# A nanobody against a HicB family nuclease

The target was a putative RNase H-like HicB family nuclease from Sphaerotilaceae.

Target sequence: MSFFIYPVVVDLPTDRTGWAVVVPDLPGCFAGGNSLAEAMAAARGAVIRWVVTARAEGLAVPPPSSIEALQAMPDYRGWVVRTIQVELPD

Starting nanobody, numbered sequentially along the chain: QVQLVESGGGLVQPGGSLRLSCAASGFTFERAYMNWYRQVPGQGLEWVTSILRGGSVRYADSVKGRFTVSRDNPKSTVSLQMNSLKPEDTGVYYCMAVDFGGSFQQHWGQGTQVTVSS

Structure prediction before any mutation:
Amino acid sequence: MSFFIYPVVVDLPTDRTGWAVVVPDLPGCFAGGNSLAEAMAAARGAVIRWVVTARAEGLAVPPPSSIEALQAMPDYRGWVVRTIQVELPD
Amino acid sequence: QVQLVESGGGLVQPGGSLRLSCAASGFTFERAYMNWYRQVPGQGLEWVTSILRGGSVRYADSVKGRFTVSRDNPKSTVSLQMNSLKPEDTGVYYCMAVDFGGSFQQHWGQGTQVTVSS
Repeated sequence: MSFFIYPVVVDLPTDRTGWAVVVPDLPGCFAGGNSLAEAMAAARGAVIRWVVTARAEGLAVPPPSSIEALQAMPDYRGWVVRTIQVELPD
Repeated sequence: QVQLVESGGGLVQPGGSLRLSCAASGFTFERAYMNWYRQVPGQGLEWVTSILRGGSVRYADSVKGRFTVSRDNPKSTVSLQMNSLKPEDTGVYYCMAVDFGGSFQQHWGQGTQVTVSS
């Protein structure tokens, strides 16, 4: 088992929407919840499923980007940035 | 009940274009992330593009510059304009939605076949 720390961006809720968390290094990996904590927990699960699926398909698992690199990308400018720690099998 | 119905697939020559459409019902469309995935023969399911609830877009590197995703919230549709098509774009294209004002579960369409061949 190894621990990885992925940067994530948070799509803030409104009165009519919940929280969404996007994992930029893992294409198509995002999750949501009724609180930030719930969305972050769901995002950890989404990362694990993403990695398991990628490995089963023989695909490379992208390494985590630095927070600085992520914040420099125009697509994520002004987004709230957090990190998630995931435990992945070796 | 959530339904997603893809259309617009077909046979096209390399260098050609197609426009896919996904008609959605049963959820609050404007609050959802809308996604296109494809299943390429001999490979697993590949993420192609997402359009977020605020209209921000993301693309797989393999399609960036060639594909354009858009959404029409009043009509509850998402579209994928595919230009400069290559044989490696051949596959079944699936629409997927997650309603961030609802259940947060993924909902999938049945797919539409795209074939790029001489």

All structures and outcomes here were computed rather than measured, and may not reflect real binding.

## The CDR3 and CDR1 loops

In the first round, changing the binder's Phe104 to Tyr was predicted to raise binding. This CDR3 ring lay against target Gly18, Gly32, Gly33 and Asn34. Tyrosine kept those contacts and added hydrogen bonds to target Asn34 and the Gly33 backbone, so its hydroxyl probably made use of polar groups within the ring's reach. The variant became the parent sequence.

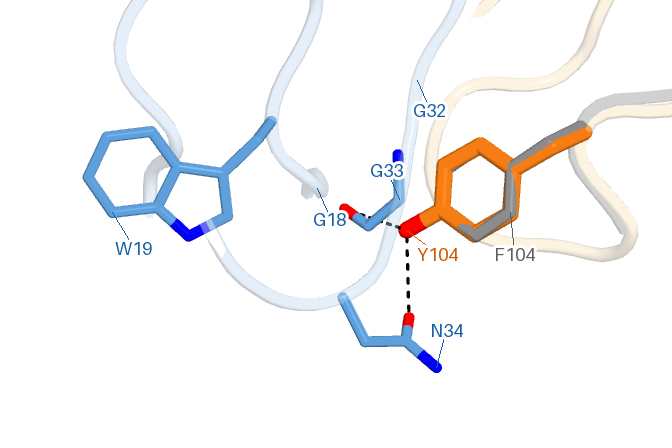
Phe104 to Tyr, with the old side chain in gray, the new one in orange, and target Gly18, Gly32, Gly33 and Asn34 in blue. Each close-up shows one of several predicted models, with close polar atoms joined by dashes; some don't hold up in repeat predictions, and the text doesn't count them.

For Gly101 to Ala, the computed verdict was a badly impaired binder. The glycine had only grazed target Arg16, Thr17 and Gly18, yet with alanine the nanobody could not be placed reliably. Perhaps there was no room for a methyl group, or the loop needed a backbone shape that favors glycine.

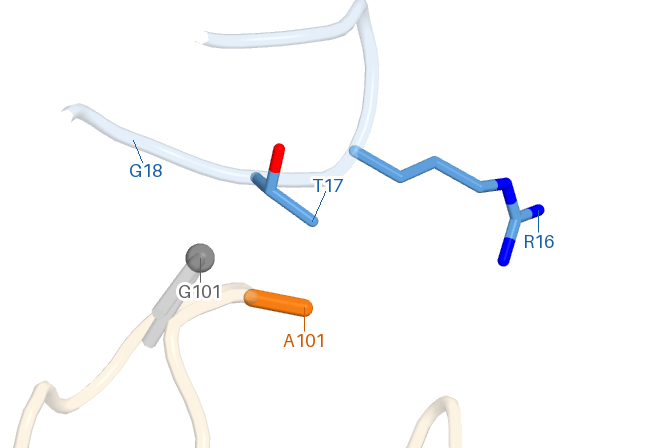
Gly101 to Ala, beside target Arg16, Thr17 and Gly18.

With Thr28 to Ala and Tyr33 to Thr, both in CDR1, predicted binding fell far below that of the parent sequence. Thr28 had merely brushed target Arg16, whereas Tyr33 had hydrogen-bonded to target Asp11 and covered Ala20, Val22 and Phe30. No dependable complex emerged. Losing the ring seemed the likelier cause, although the changes were not separated.

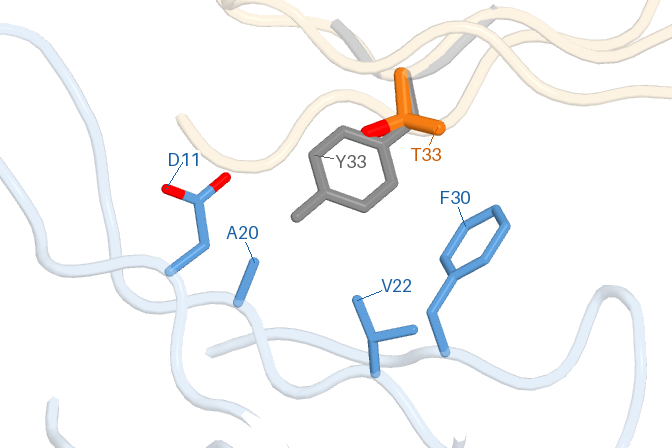
Tyr33 to Thr, laid onto the earlier design's pose, with target Asp11, Ala20, Val22 and Phe30.

## The CDR2 edge

Changing Ser56 to Ile was expected to strengthen binding, and it was carried forward. Serine had scarcely reached target Trp79, while isoleucine rested against Asp75, Tyr76 and Trp79, plausibly burying aromatic surface. Elsewhere, among other shifts, binder Arg31 traded its hydrogen bond to the target Arg16 backbone for a salt bridge with target Asp11, and binder Leu52 met target Phe30.

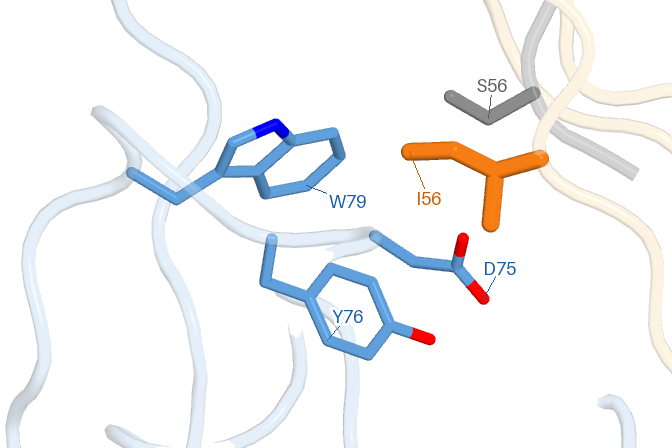
Ser56 to Ile, beside target Asp75, Tyr76 and Trp79.

## CDR1 and its neighbors at the target's strands

The Tyr33 to His variant was predicted to be a much poorer binder. Histidine still touched target Phe30, but lost Ala20, Val22 and the hydrogen bond to Asp11. The salt bridge from binder Arg31 went too. The smaller ring apparently could not span both the hydrophobic patch and the carboxylate.

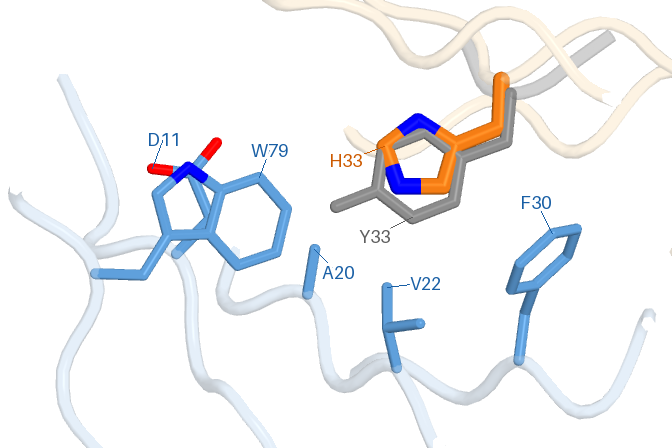
Tyr33 to His, among target Asp11, Ala20, Val22 and Phe30.

With Tyr33 to Phe and Tyr104 to Asn, modelled binding deteriorated sharply against the parent sequence. Phe33 kept the hydrophobic contacts but had no hydroxyl for target Asp11. Asn104 still hydrogen-bonded to target Asn34, but covered less of the surface and lost the bond to the target Gly33 backbone. Either loss could have mattered.

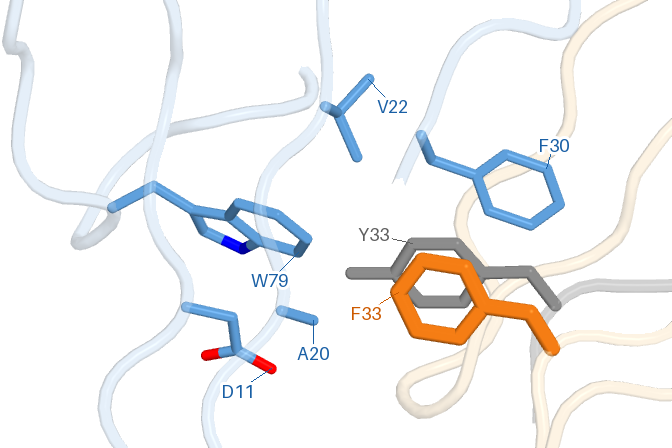
Tyr33 to Phe, among target Asp11, Ala20, Val22 and Phe30.

Introducing Tyr33 to Trp together with Gly101 to Thr was predicted to lower binding greatly. There was no trustworthy arrangement to inspect. Tryptophan may have fitted poorly between target Asp11 and Phe30, but since even alanine had been poorly tolerated at binder position 101, threonine alone might have accounted for the result.

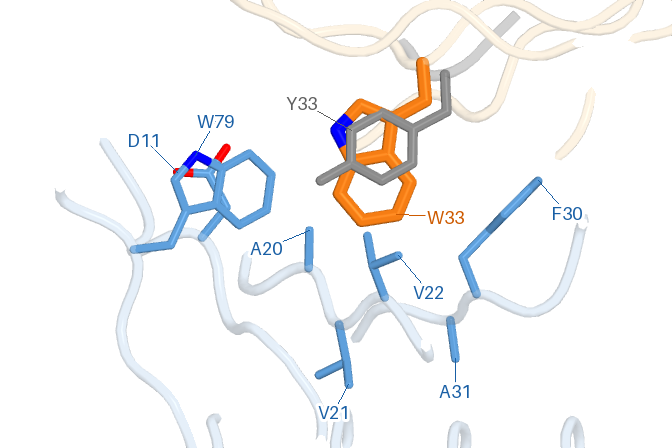
Tyr33 to Trp, with target Asp11, Ala20, Val22, Phe30 and Trp79.

For Glu30 to Gly, the computed verdict was an impaired binder, though less severely so. In the parent sequence the glutamate only skimmed target Arg16. Glycine made no lasting contact, and binder Thr28 came away from target Thr17. Such light contacts explained little, though lost charge attraction or a floppier CDR1 may have contributed.

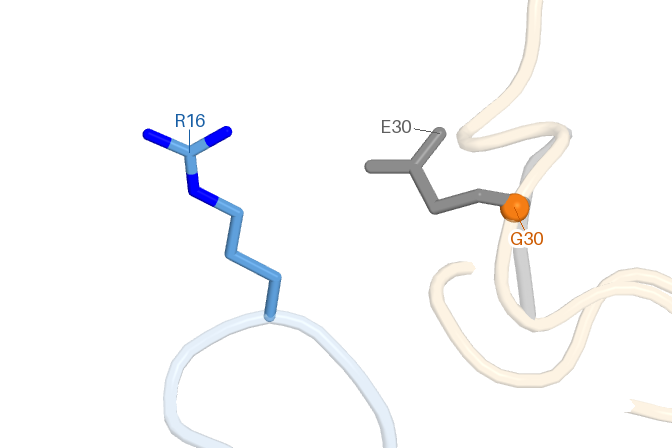
Glu30 to Gly, near target Arg16.

## Around CDR2 positions 52 and 53

With Glu30 to Tyr and Leu52 to Phe, predicted binding dropped steeply from that of the parent sequence. Tyr30 gained a hydrogen bond to target Arg16, and Phe52 met target Val22 and Trp79 in place of Phe30. Meanwhile binder Tyr33 lost target Val22, and binder Arg31 lost its salt bridge. The new contacts may have displaced more valuable ones.

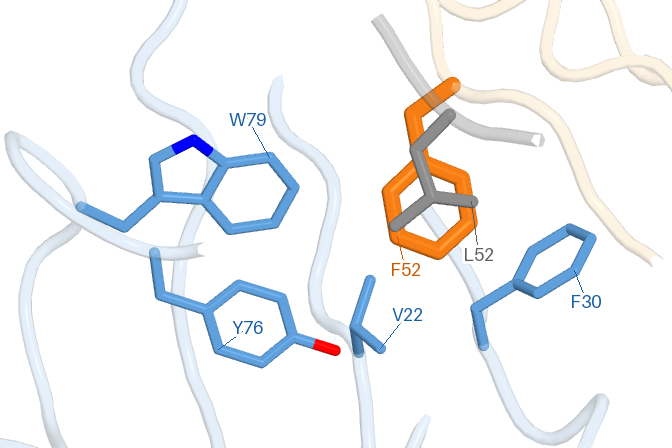
Leu52 to Phe, with target Val22, Phe30, Tyr76 and Trp79.

Introducing Leu52 to Val and Tyr104 to Thr was expected to weaken binding severely. The nanobody had no convincing placement. Both replacements were shorter and β-branched, so they may have withdrawn support from target Phe30 and from the Gly32 to Asn34 stretch at once.

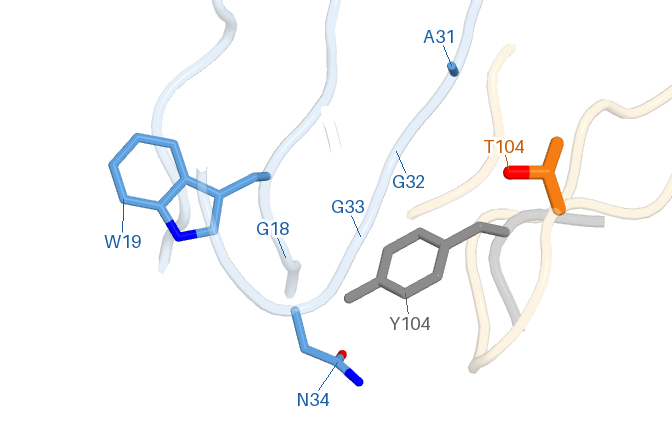
Tyr104 to Thr, beside target Gly18, Gly32, Gly33 and Asn34.

Leu52 to Ser, on its own, gave a far weaker predicted binder. Leucine had leaned on target Phe30, and with serine the complex could not be modelled with confidence. A small polar side chain was presumably a poor partner for that aromatic surface.

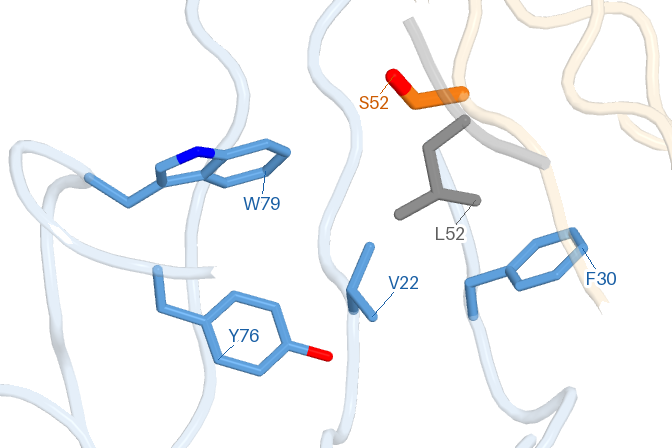
Leu52 to Ser, with target Val22, Phe30, Tyr76 and Trp79.

With Leu52 to Phe alone, computed binding fell far short of the parent sequence. The ring reached target Val22 as well as Phe30, but binder Tyr33 again lost Val22 and binder Arg31 its salt bridge. This change could therefore have explained the earlier result with Tyr30. Taken with serine, it suggested that the site preferred a hydrophobic residue of leucine's size and shape.

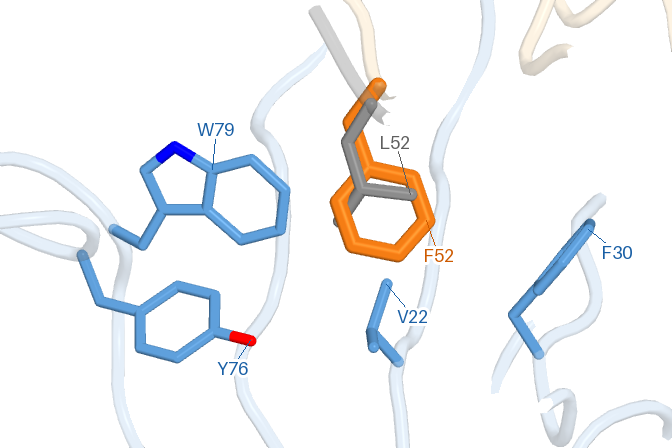
Leu52 to Phe, among target Val22, Phe30, Tyr76 and Trp79.

Changing Arg53 to Leu was predicted to cut binding sharply. Arginine had formed a salt bridge with target Asp11 while lying against Trp79, and the variant had no reliable binding geometry. Leucine could not replace the charge, and probably put nonpolar bulk beside the carboxylate.

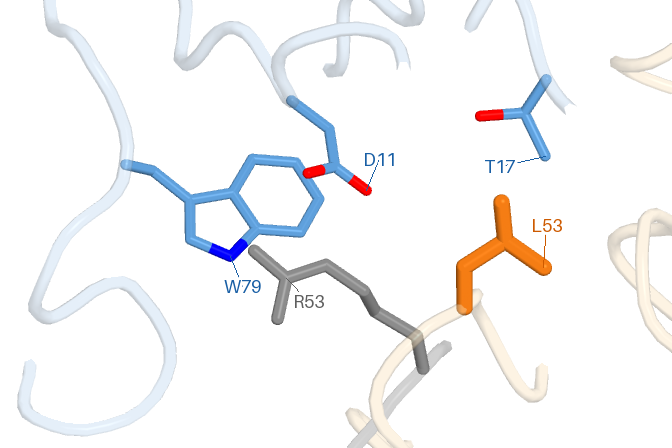
Arg53 to Leu, near target Asp11, Thr17 and Trp79.

For Arg53 to Lys, the modelled verdict was a greatly impaired binder. Lysine kept the salt bridge to target Asp11 and added a hydrogen bond to Thr17, but left Trp79. Binder Arg31 and Leu52 also lost their hold on target Asp11 and Phe30, respectively. Charge alone seemed insufficient, and arginine's reach and flat guanidinium group probably mattered too.

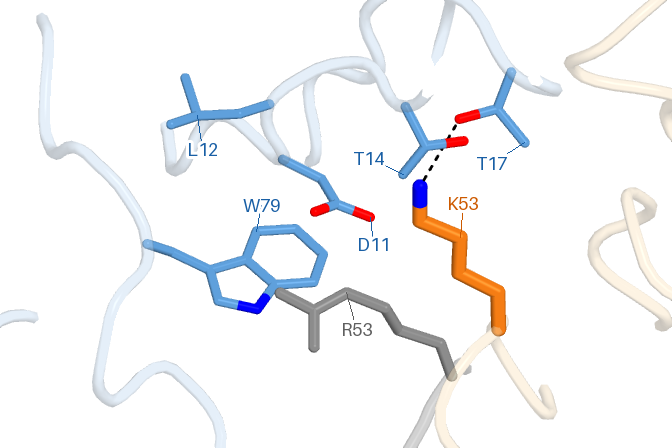
Arg53 to Lys, near target Asp11, Thr17 and Trp79.

## CDR2 position 58 and the CDR3 turn

With Arg58 to Lys and Ser103 to Gly, predicted binding improved greatly over the parent sequence, and both changes were kept. Arg58 had hydrogen-bonded to the target Pro24 backbone, whereas lysine formed a salt bridge with target Asp75. Ser103 had made no consistent contact, while glycine lightly approached target Trp19 and Gly32 to Asn34. Nearby, binder Tyr104 gained target Ala31 and gave up Gly18 and Gly33. The new charge pair, a resettled CDR3 or both could have been responsible.

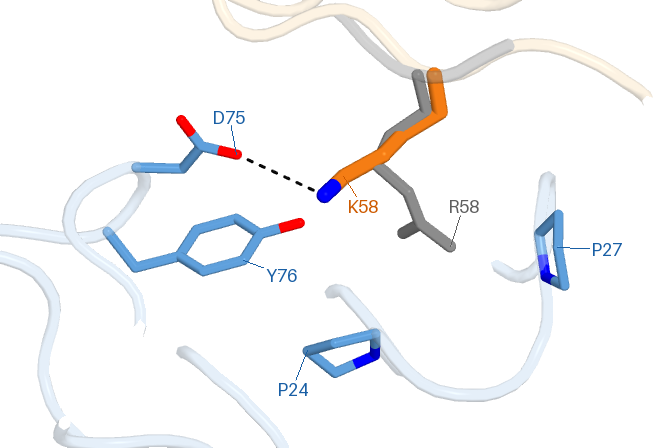
Arg58 to Lys, with target Pro24, Pro27, Asp75 and Tyr76.

Introducing Lys58 to Gly and Gly102 to His was expected to lower binding heavily, so the parent sequence stood. No credible complex was obtained. Glycine could not keep the salt bridge to target Asp75, and histidine added bulk where the loop had just skirted target Asn34, but their effects could not be told apart.

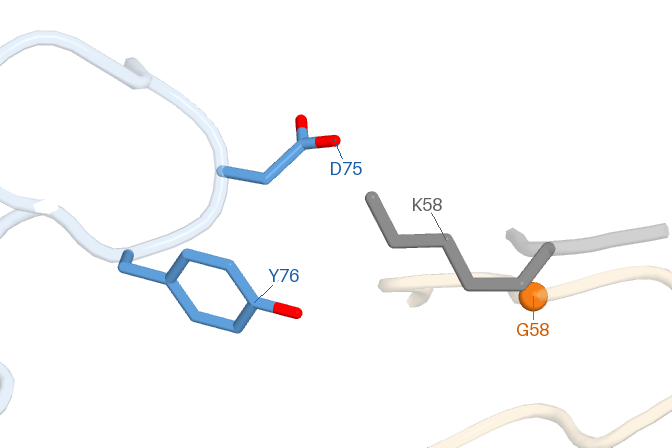
Lys58 to Gly, beside target Asp75 and Tyr76.

## The interface as a whole

The best design combined Ser56 to Ile, Arg58 to Lys, Ser103 to Gly and Phe104 to Tyr. It was predicted to bind far better than the starting nanobody, with a confidently modelled interface.

Final sequence: QVQLVESGGGLVQPGGSLRLSCAASGFTFERAYMNWYRQVPGQGLEWVTSILRGGIVKYADSVKGRFTVSRDNPKSTVSLQMNSLKPEDTGVYYCMAVDFGGGYQQHWGQGTQVTVSS

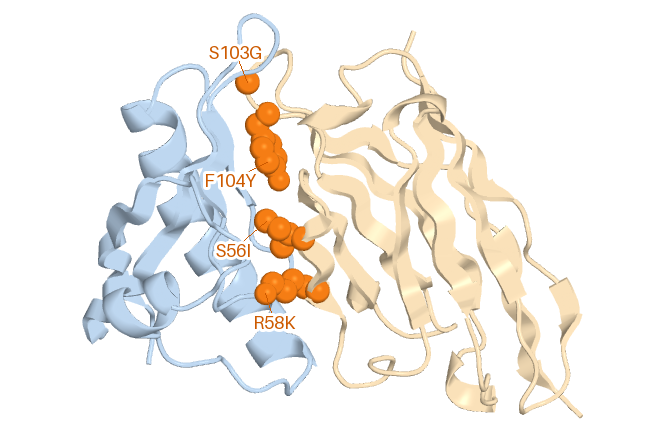
The final complex, with the target in pale blue, the binder in pale orange and the side chains that differ from the start as orange spheres.

The predictions favored a binder core of tyrosine at 33, reaching from target Asp11 across Ala20, Val22 and Phe30; leucine at 52, sharing that hydrophobic patch; and arginine at 53, engaging target Asp11 and Trp79. Beside it, they favored hydrophobic isoleucine at 56 against target Tyr76 and Trp79, and lysine at 58 facing target Asp75, a change tested only together with glycine at 103.

In CDR3 they preferred tyrosine at 104, which ended up hydrogen-bonded to the target Phe30 backbone. Binder Phe100, paired by its backbone with target Gly18, and binder Arg31, bridged to target Asp11, also belonged to the interface but were never varied.

The changes to avoid were replacing Gly101 with something larger, stripping Glu30 to glycine, and substituting within the core. There, even histidine for tyrosine, phenylalanine for leucine or lysine for arginine carried a large predicted cost.